Nanobody variants against an archaeal AbrB/MazE/SpoVT family protein

The target is an AbrB/MazE/SpoVT family DNA-binding domain-containing protein from Archaea.

Target sequence: MDVEFLARLQAQNRIQIPVEIRQRFKLKPKEFLEVEVKSLERYDTETFYAKLKPDGRITIPWEIVQVLEIKPGNLLRVRLRAEEE

Starting nanobody, numbered sequentially along the chain: EVQLVESGGGLVQPGGSLRLSCAASDYSVIFVLMGWYRQAPGKGREFVAAITLGGHTAYADSVKGRFTISRDNSKNTVYLQMNSLRAEDTAVYYCAAVDYRNAEYRYWGQGTQVTVSS

Predicted starting complex, target first:
């Protein structure tokens, strides 16, 4: 899997993974996804592995939120990857 | 088990400098970020600075221009250069590191005391 979408940063530094993506790739809670987050204002990116929550969200470490200088409501470019087995 | 070990704390006069170091015990763990927090007596733990694997940094407003964070990825070590120290910088300084493979998992050091006093 290698997909890209836009998402707004939510409260508690979470982003929603679109249901269409979760259904298409059969993503399950507790799976670890490689997440690349890009600030649209600063062009900076950070990449990390995050666990998919039951509600379809992932959490960005708050220090990464500080480094990217993003806030709830900001639009982000998100790229998800998982190794195919 | 990964352990973070801080060093470099001590007593310094106002306007002085200190350099903190924090080394991880296991070079096989990759940290997406390493950073520093501090806790003064009677207060909660507060963010000081962080640096990502790619070298991007963030600082608390109270330390911008005075503190510089850096890291040596080959040694899994993070540094904090503290200049122009003030009495309000007095605290226990804690190293933190976040696992690249699980960004919800955070390692903490045991802390090193920094005291700024005449």
């Amino acid at each position: 899997m290698d997909v890209e979408f836009l998402a707004r940063l939510q409260a508690q530094n979470r982003i929603q993974i679109p249901v269409e993506i979760r259904q298409r790739f059969k993503l399950k809670p507790k799976e670890f996804l490689e997440v690349e987050v890009k600030s649209l204002e600063r062009y900076d990116t950070e990449t990390f592995y995050a666990k998919l929550k039951p509600d379809g969200r992932i959490t960005i470490p708050w220090e990464i939120v500080q480094v990217l200088e993003i806030k709830p409501g900001n639009l982000l470019r998100v790229r998800l990857r998982a190794e195919e087995e | 088990e990964v352990q973070l070990v801080e060093s470099g704390g001590g007593l310094v006069q106002p306007g002085g400098s200190l350099r903190l170091s924090c080394a991880a015990s296991d070079y096989s763990v990759i940290f997406v970020l390493m950073g520093w927090y501090r806790q003064a007596p009677g207060k909660g733990r507060e963010f000081v600075a962080a640096i990502t694997l790619g070298g991007h940094t963030a600082y608390a407003d109270s330390v911008k221009g005075r503190f510089t964070i850096s890291r040596d990825n080959s040694k899994n070590t993070v540094y904090l250069q503290m200049n122009s120290l003030r009495a309000e910088d007095t605290a226990v300084y804690y190293c933190a590191a976040v696992d690249y493979r699980n960004a919800e998992y955070r390692y903490w050091g045991q802390g090193t005391q920094v005291t700024v006093s005449s």

All structures here are modelled, and every effect on binding comes from a computed score rather than an experiment.

1. Val32Ile/Arg106Asn is computed to be highly unfavorable. In the parent sequence, Val32 of CDR1 rests against target Phe48 and Ile64, and Arg106 of CDR3 forms a salt bridge with target Glu63. Isoleucine adds bulk, while asparagine is too short and lacks the charge to replace arginine. The model cannot place this variant reliably, and we cannot separate the two swaps.

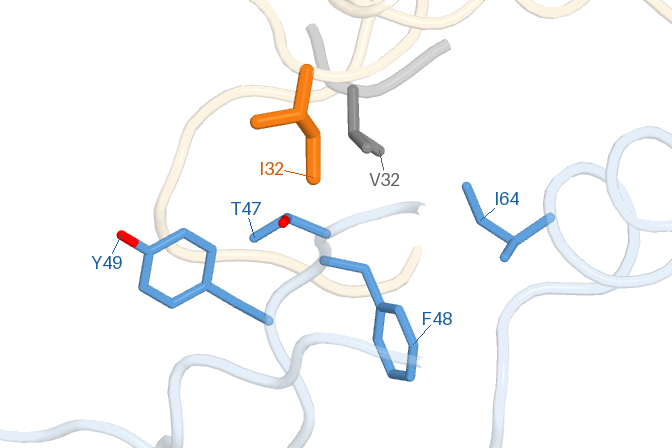
Val32Ile near target Thr47, Phe48, Tyr49 and Ile64, with the old side chain in gray, the new one in orange and target residues in blue. Each close-up shows one of several predicted models, with close polar atoms joined by dashes; the text goes by what most predictions agree on, which may be fewer bonds.

2. Tyr100Phe is predicted to strengthen binding. This CDR3 residue lies against the target strand at Thr47, Phe48 and Tyr49, and makes a backbone hydrogen bond with Tyr49. Phenylalanine keeps all of that and loses only the hydrogen bond to target Glu34. The ring therefore seems to matter more than the hydroxyl, although the contacts do not explain the gain. Phe100 enters the parent sequence.

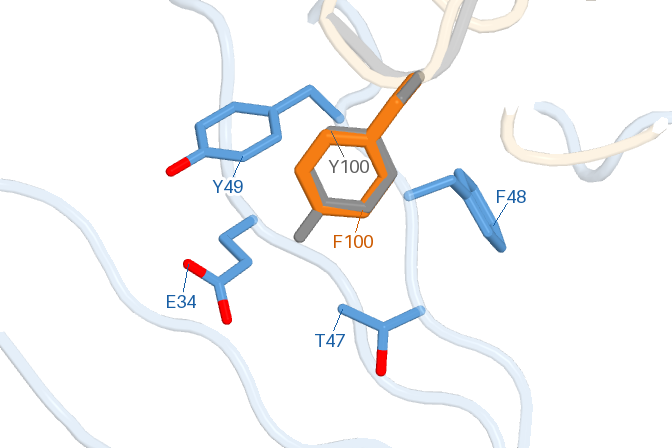
Tyr100Phe with target Glu34, Thr47, Phe48 and Tyr49.

3. Arg101Tyr is superior by the score. Next along CDR3, the arginine both leans on target Tyr49 and hydrogen-bonds to it. Tyrosine keeps the packing without the hydrogen bond, and a fairly rigid ring may be a better partner for this aromatic residue than a long, flexible, charged chain. We carry Tyr101 forward.

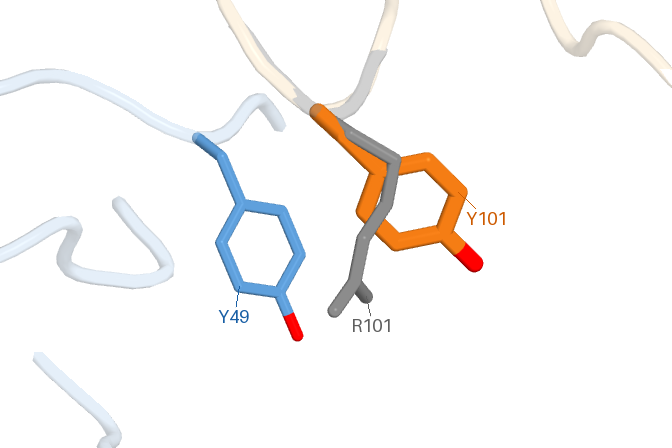
Arg101Tyr beside target Tyr49.

4. Leu33Arg/His56Asn is much less likely to bind, by the model. Leu33 in CDR1 contacts target Glu63 and Ile64, while His56 in CDR2 lies against target Asp44, Glu46 and Val67 and hydrogen-bonds to Glu46. Arginine near a glutamate may sound attractive, but it could be crowding a charge into a packed site, and asparagine offers less surface than histidine. With no dependable binding arrangement to inspect, either swap could be responsible.

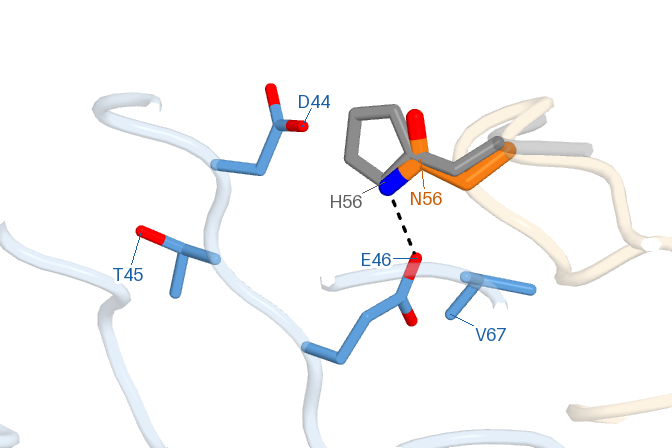
His56Asn with target Asp44, Thr45, Glu46 and Val67.

5. Phe100Ala is predicted to weaken binding greatly. Alanine removes the ring that covers target Thr47, Phe48 and Tyr49, and the model no longer settles on a complex. Alanine could in principle still make the backbone hydrogen bond, so we infer that the side chain's packing is what holds this part of CDR3 in place.

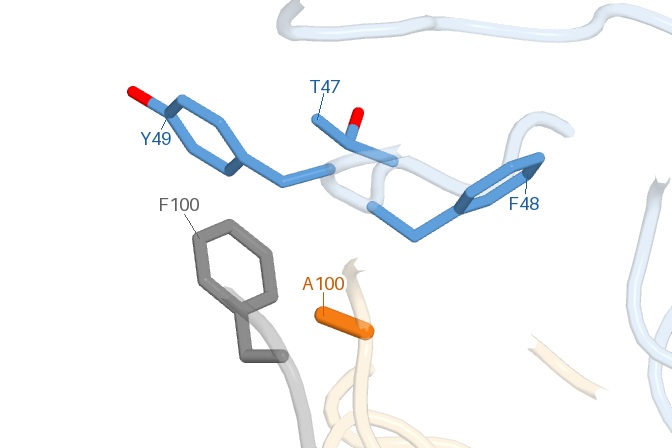
Phe100Ala laid onto the earlier design's pose, with target Thr47, Phe48 and Tyr49.

6. Phe100Tyr is about equal to the parent sequence by the score. The restored tyrosine keeps the packing on target Thr47, Phe48 and Tyr49 and the backbone bond, this time without a hydrogen bond to target Glu34. With Tyr101 next door, either ring appears to serve, which tempers the advantage we saw in variant 2. We keep Phe100.

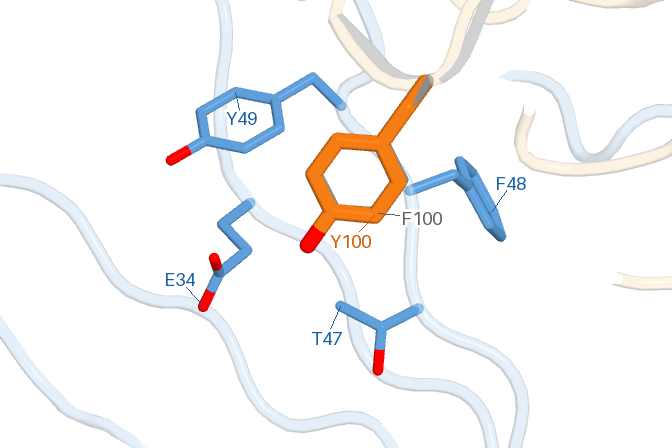
Phe100Tyr with target Glu34, Thr47, Phe48 and Tyr49.

7. Tyr101Ser/Glu104Asp is computed to be strongly unfavorable. Where the tyrosine lay against target Tyr49, serine only grazes that residue and target Phe32. Further along CDR3, aspartate preserves the salt bridge that Glu104 made with target Lys53. The visible loss is thus aromatic packing, though we cannot rule out a cost from shortening the acid.

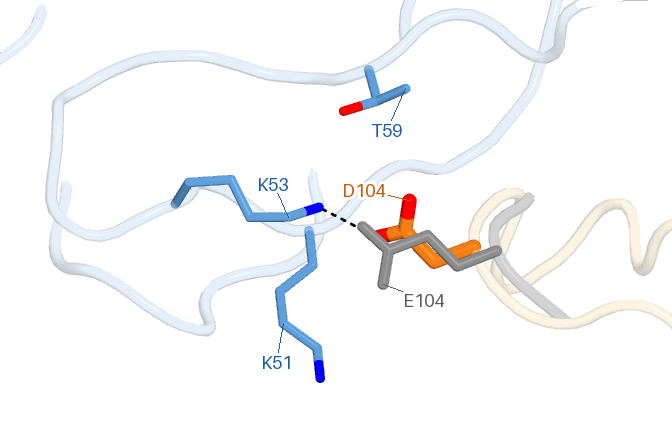
Glu104Asp with target Lys51, Lys53 and Thr59.

8. Ala50Ser/Phe100Tyr is far inferior by the score. Tyr100 keeps its strand contacts and here does hydrogen-bond to target Glu34. In CDR2, Ser50 touches target Glu63 as the alanine did, but the binder's Leu33 loses contact with target Ile64. Since Phe100Tyr alone is neutral in this same parent sequence, suspicion falls on the serine, whose hydroxyl may be poorly accommodated in a tight spot.

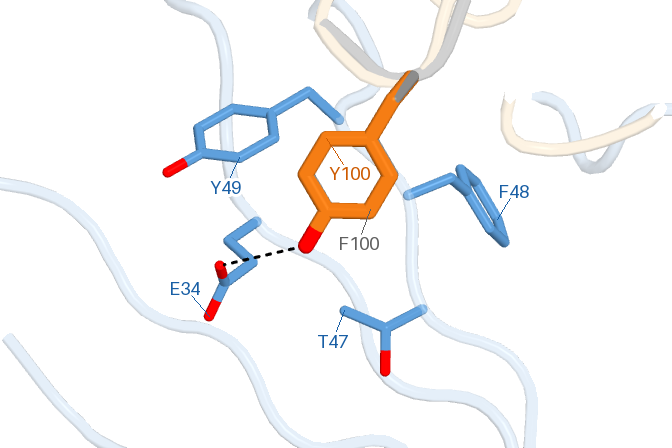
Phe100Tyr with target Glu34, Thr47, Phe48 and Tyr49.

9. Arg106Ile is predicted to weaken binding sharply. Isoleucine cannot form the salt bridge with target Glu63, and no reliable complex emerges. Because this is a single swap, it points to the arginine's charge and reach as important. Losing that arginine may also be enough to account for variant 1.

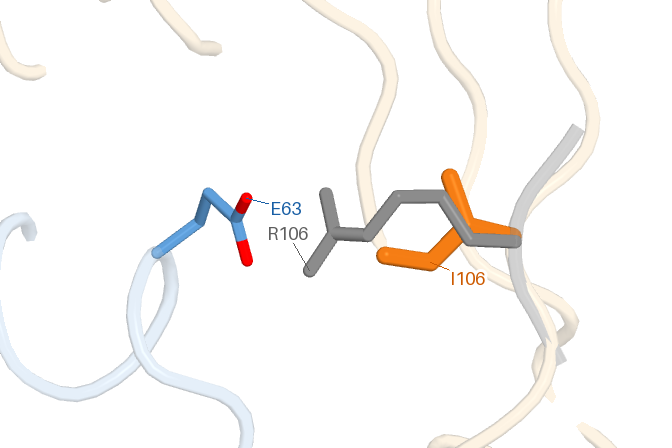
Arg106Ile near target Glu63.

10. Leu33Met/Val98Leu is more likely to bind, by the model. Met33 stays against target Glu63 but gives up leucine's contact with Ile64. In CDR3, Val98 has no consistent contact with the target, whereas the longer leucine reaches target Pro61. That added nonpolar contact is a plausible source of the gain, but neither swap is tested alone. Both join the parent sequence.

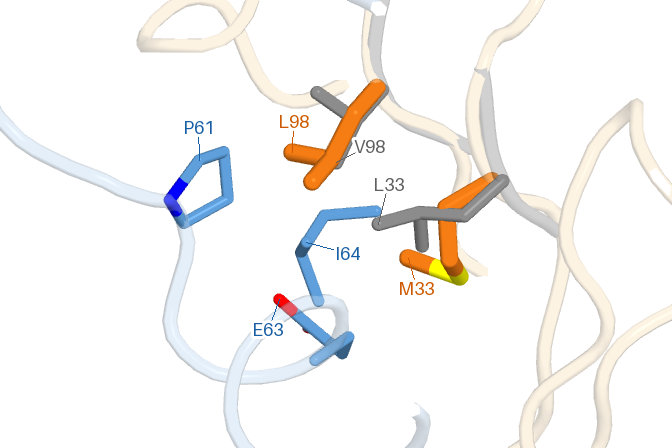
Leu33Met/Val98Leu with target Pro61, Glu63 and Ile64.

11. Phe100Gly is computed to be very unfavorable. Glycine barely brushes target Tyr49, and the packing and backbone bond at this position are gone. The damage spreads to the binder's Ala103, which loses both its contact with target Phe48 and its own backbone bond with Tyr49. As with alanine, removing the ring seems to undo the loop's hold on the strand, and glycine's flexibility may add to that.

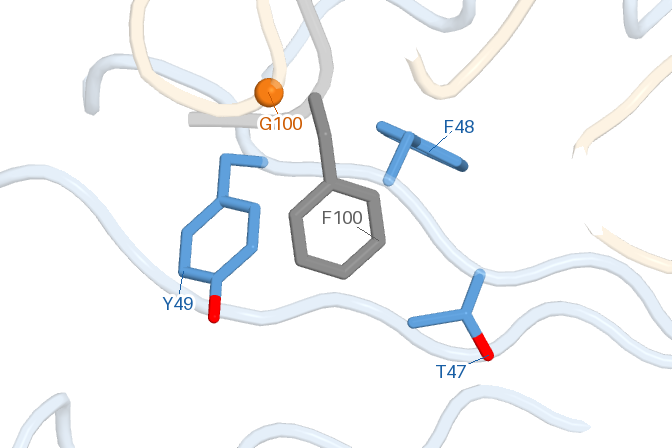
Phe100Gly with target Thr47, Phe48 and Tyr49.

12. Leu98Ile leaves predicted binding essentially unchanged. Isoleucine meets target Pro61 just as leucine does, suggesting that a nonpolar side chain of this size suffices with either branching pattern. Leu98 stays.

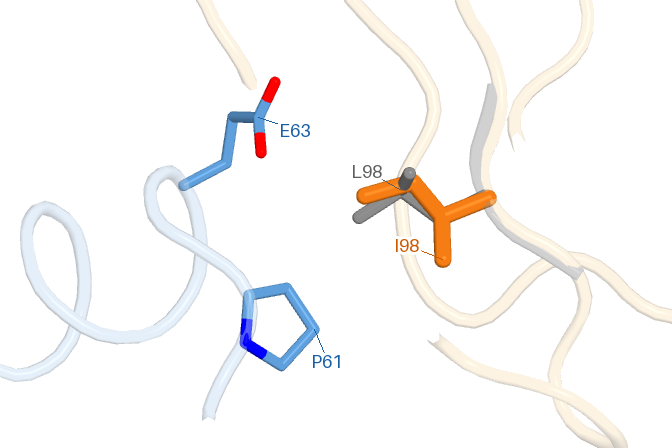
Leu98Ile with target Pro61 and Glu63.

13. Asn102Ser is inferior by the score. Both versions of this CDR3 residue touch target Phe32, so the differences lie elsewhere. The binder's Ala103 loses target Pro61, while its Glu104 gains a salt bridge with target Lys51 and its Arg106 gains packing against target Glu63. Asparagine may help set the loop's shape, but the contacts give no clear explanation.

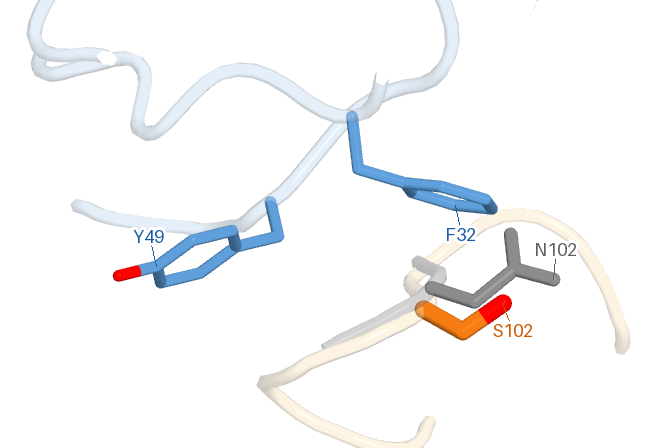
Asn102Ser with target Phe32 and Tyr49.

14. Val32Ser is much less likely to bind, by the model. Valine sits against target Phe48, whereas the smaller, polar serine makes only glancing contact with target Thr47, Phe48 and Ile64. The likely cost is leaving this largely nonpolar patch poorly covered. The binder's Glu104 picks up packing and a salt bridge with target Lys51, which evidently do not compensate.

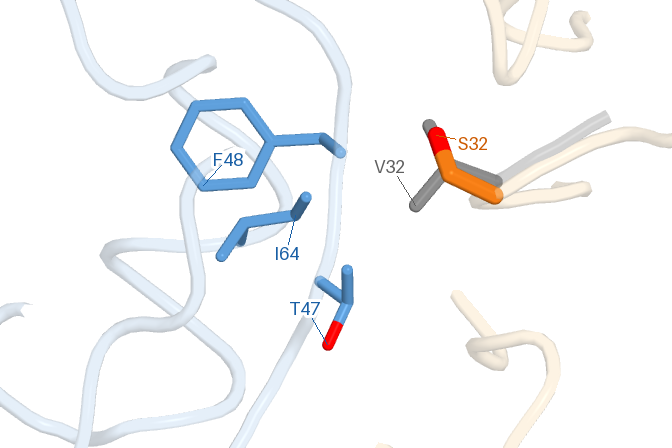
Val32Ser with target Thr47, Phe48 and Ile64.

15. Thr57Ile/Ala103Phe is predicted to weaken binding. Position 57 in CDR2 hardly reaches target Val67 with either side chain. Phe103 keeps alanine's contacts with target Phe48 and Pro61 and adds target Ala50 and Thr59, but it loses the backbone bond with Tyr49. The binder's Val32 and Leu98 also come away from target Phe48 and Pro61, although its Thr52 gains target Ile64 and its Glu104 pairs with target Lys51. The large ring may be displacing its neighbors, but this variant does not isolate it.

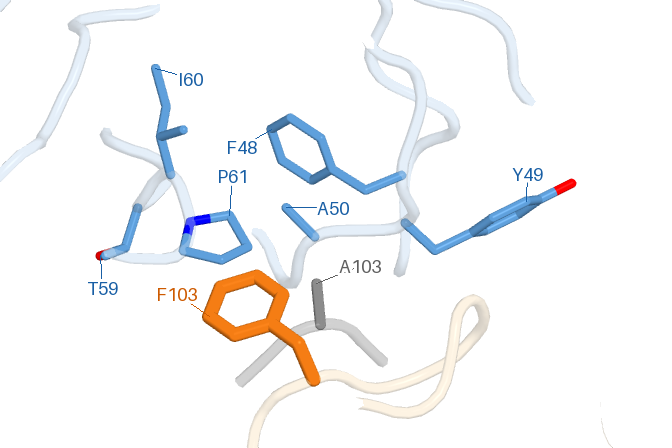
Ala103Phe with target Phe48, Tyr49, Ala50, Thr59, Ile60 and Pro61.

16. Leu98Met/Glu104Ile is computed to be highly unfavorable. Methionine retains target Pro61 and also reaches Glu63. Ile104 gives up the salt bridge with target Lys53 and only skims Lys51. Meanwhile, the binder's Phe100 and Ala103 both lose target Phe48, and Ala103 loses its backbone bond with Tyr49. The missing charge pair could be loosening CDR3, though the methionine may contribute too.

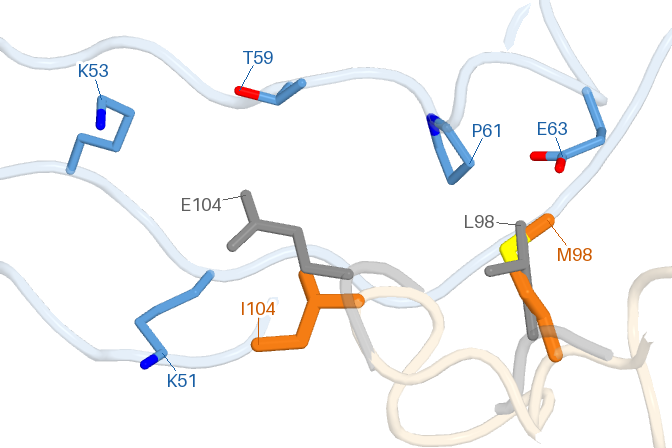
Leu98Met/Glu104Ile with target Lys51, Lys53, Thr59, Pro61 and Glu63.

17. Ala58Leu is far inferior by the score. This CDR2 alanine fits against Gln66 and Val67 on the target helix. Leucine keeps both and adds target Trp62, but the binder's Ala50 loses contact with target Glu63. We infer that the extra bulk props the two surfaces apart, at a cost greater than the new contact repays.

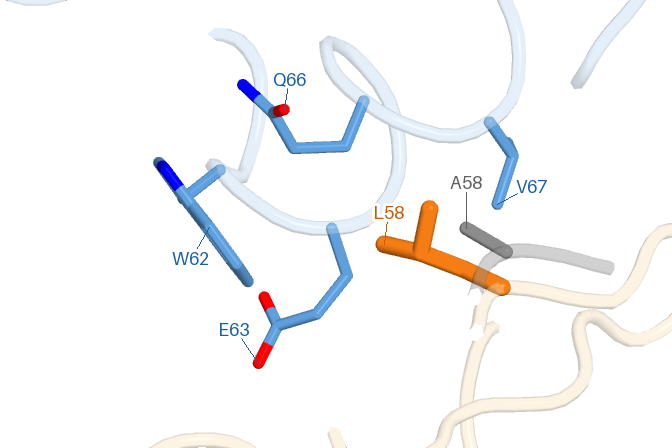
Ala58Leu with target Trp62, Glu63, Gln66 and Val67.

The best design overall is variant 10, which carries Leu33Met/Val98Leu/Tyr100Phe/Arg101Tyr relative to the start. It is far superior to the starting nanobody by the score, and its interface is modelled with confidence.

Final sequence: EVQLVESGGGLVQPGGSLRLSCAASDYSVIFVMMGWYRQAPGKGREFVAAITLGGHTAYADSVKGRFTISRDNSKNTVYLQMNSLRAEDTAVYYCAALDFYNAEYRYWGQGTQVTVSS

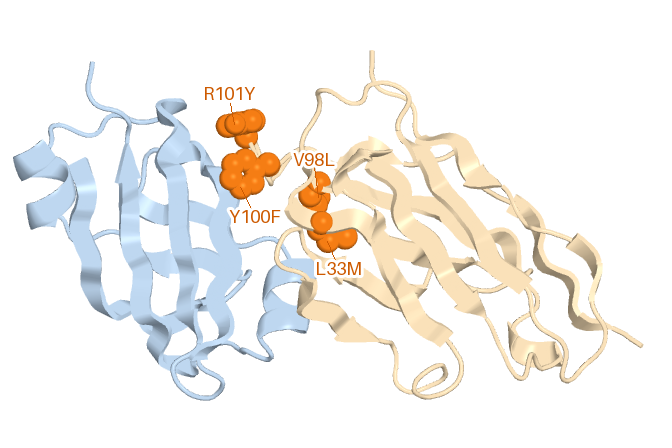
The whole final complex, with the target in pale blue, the binder in pale orange and the side chains that differ from the start as orange spheres.

So what does this target want from a binder? Along its strand from Thr47 to Tyr49, the predictions favor a CDR3 that makes backbone hydrogen bonds through positions 100 and 103 and covers the side chains with aromatic rings. That means phenylalanine or tyrosine at 100 and tyrosine at 101. They also favor the binder's Val32 against target Phe48, its Asn102 beside target Phe32, and leucine or isoleucine at 98 against target Pro61.

Two charge pairs flank that packing: binder Arg106 with target Glu63, and binder Glu104 with target Lys53. The evidence for the arginine is firmer, since 104 changes only alongside other swaps. Against the target helix, the predictions favor alanine at binder positions 50 and 58, with Met33 beside target Glu63. The binder's Tyr37, Phe47, Thr52 and His56 complete the modelled interface at target Glu63, Trp62 and Glu46, though none is tested alone.

The predictions argue against removing the ring at 100, putting serine at 32, 102 or probably 50, dropping either charge pair, and adding bulk at 58 or probably 103. Across these variants, an extra contact does not make up for disturbing the close fit around it.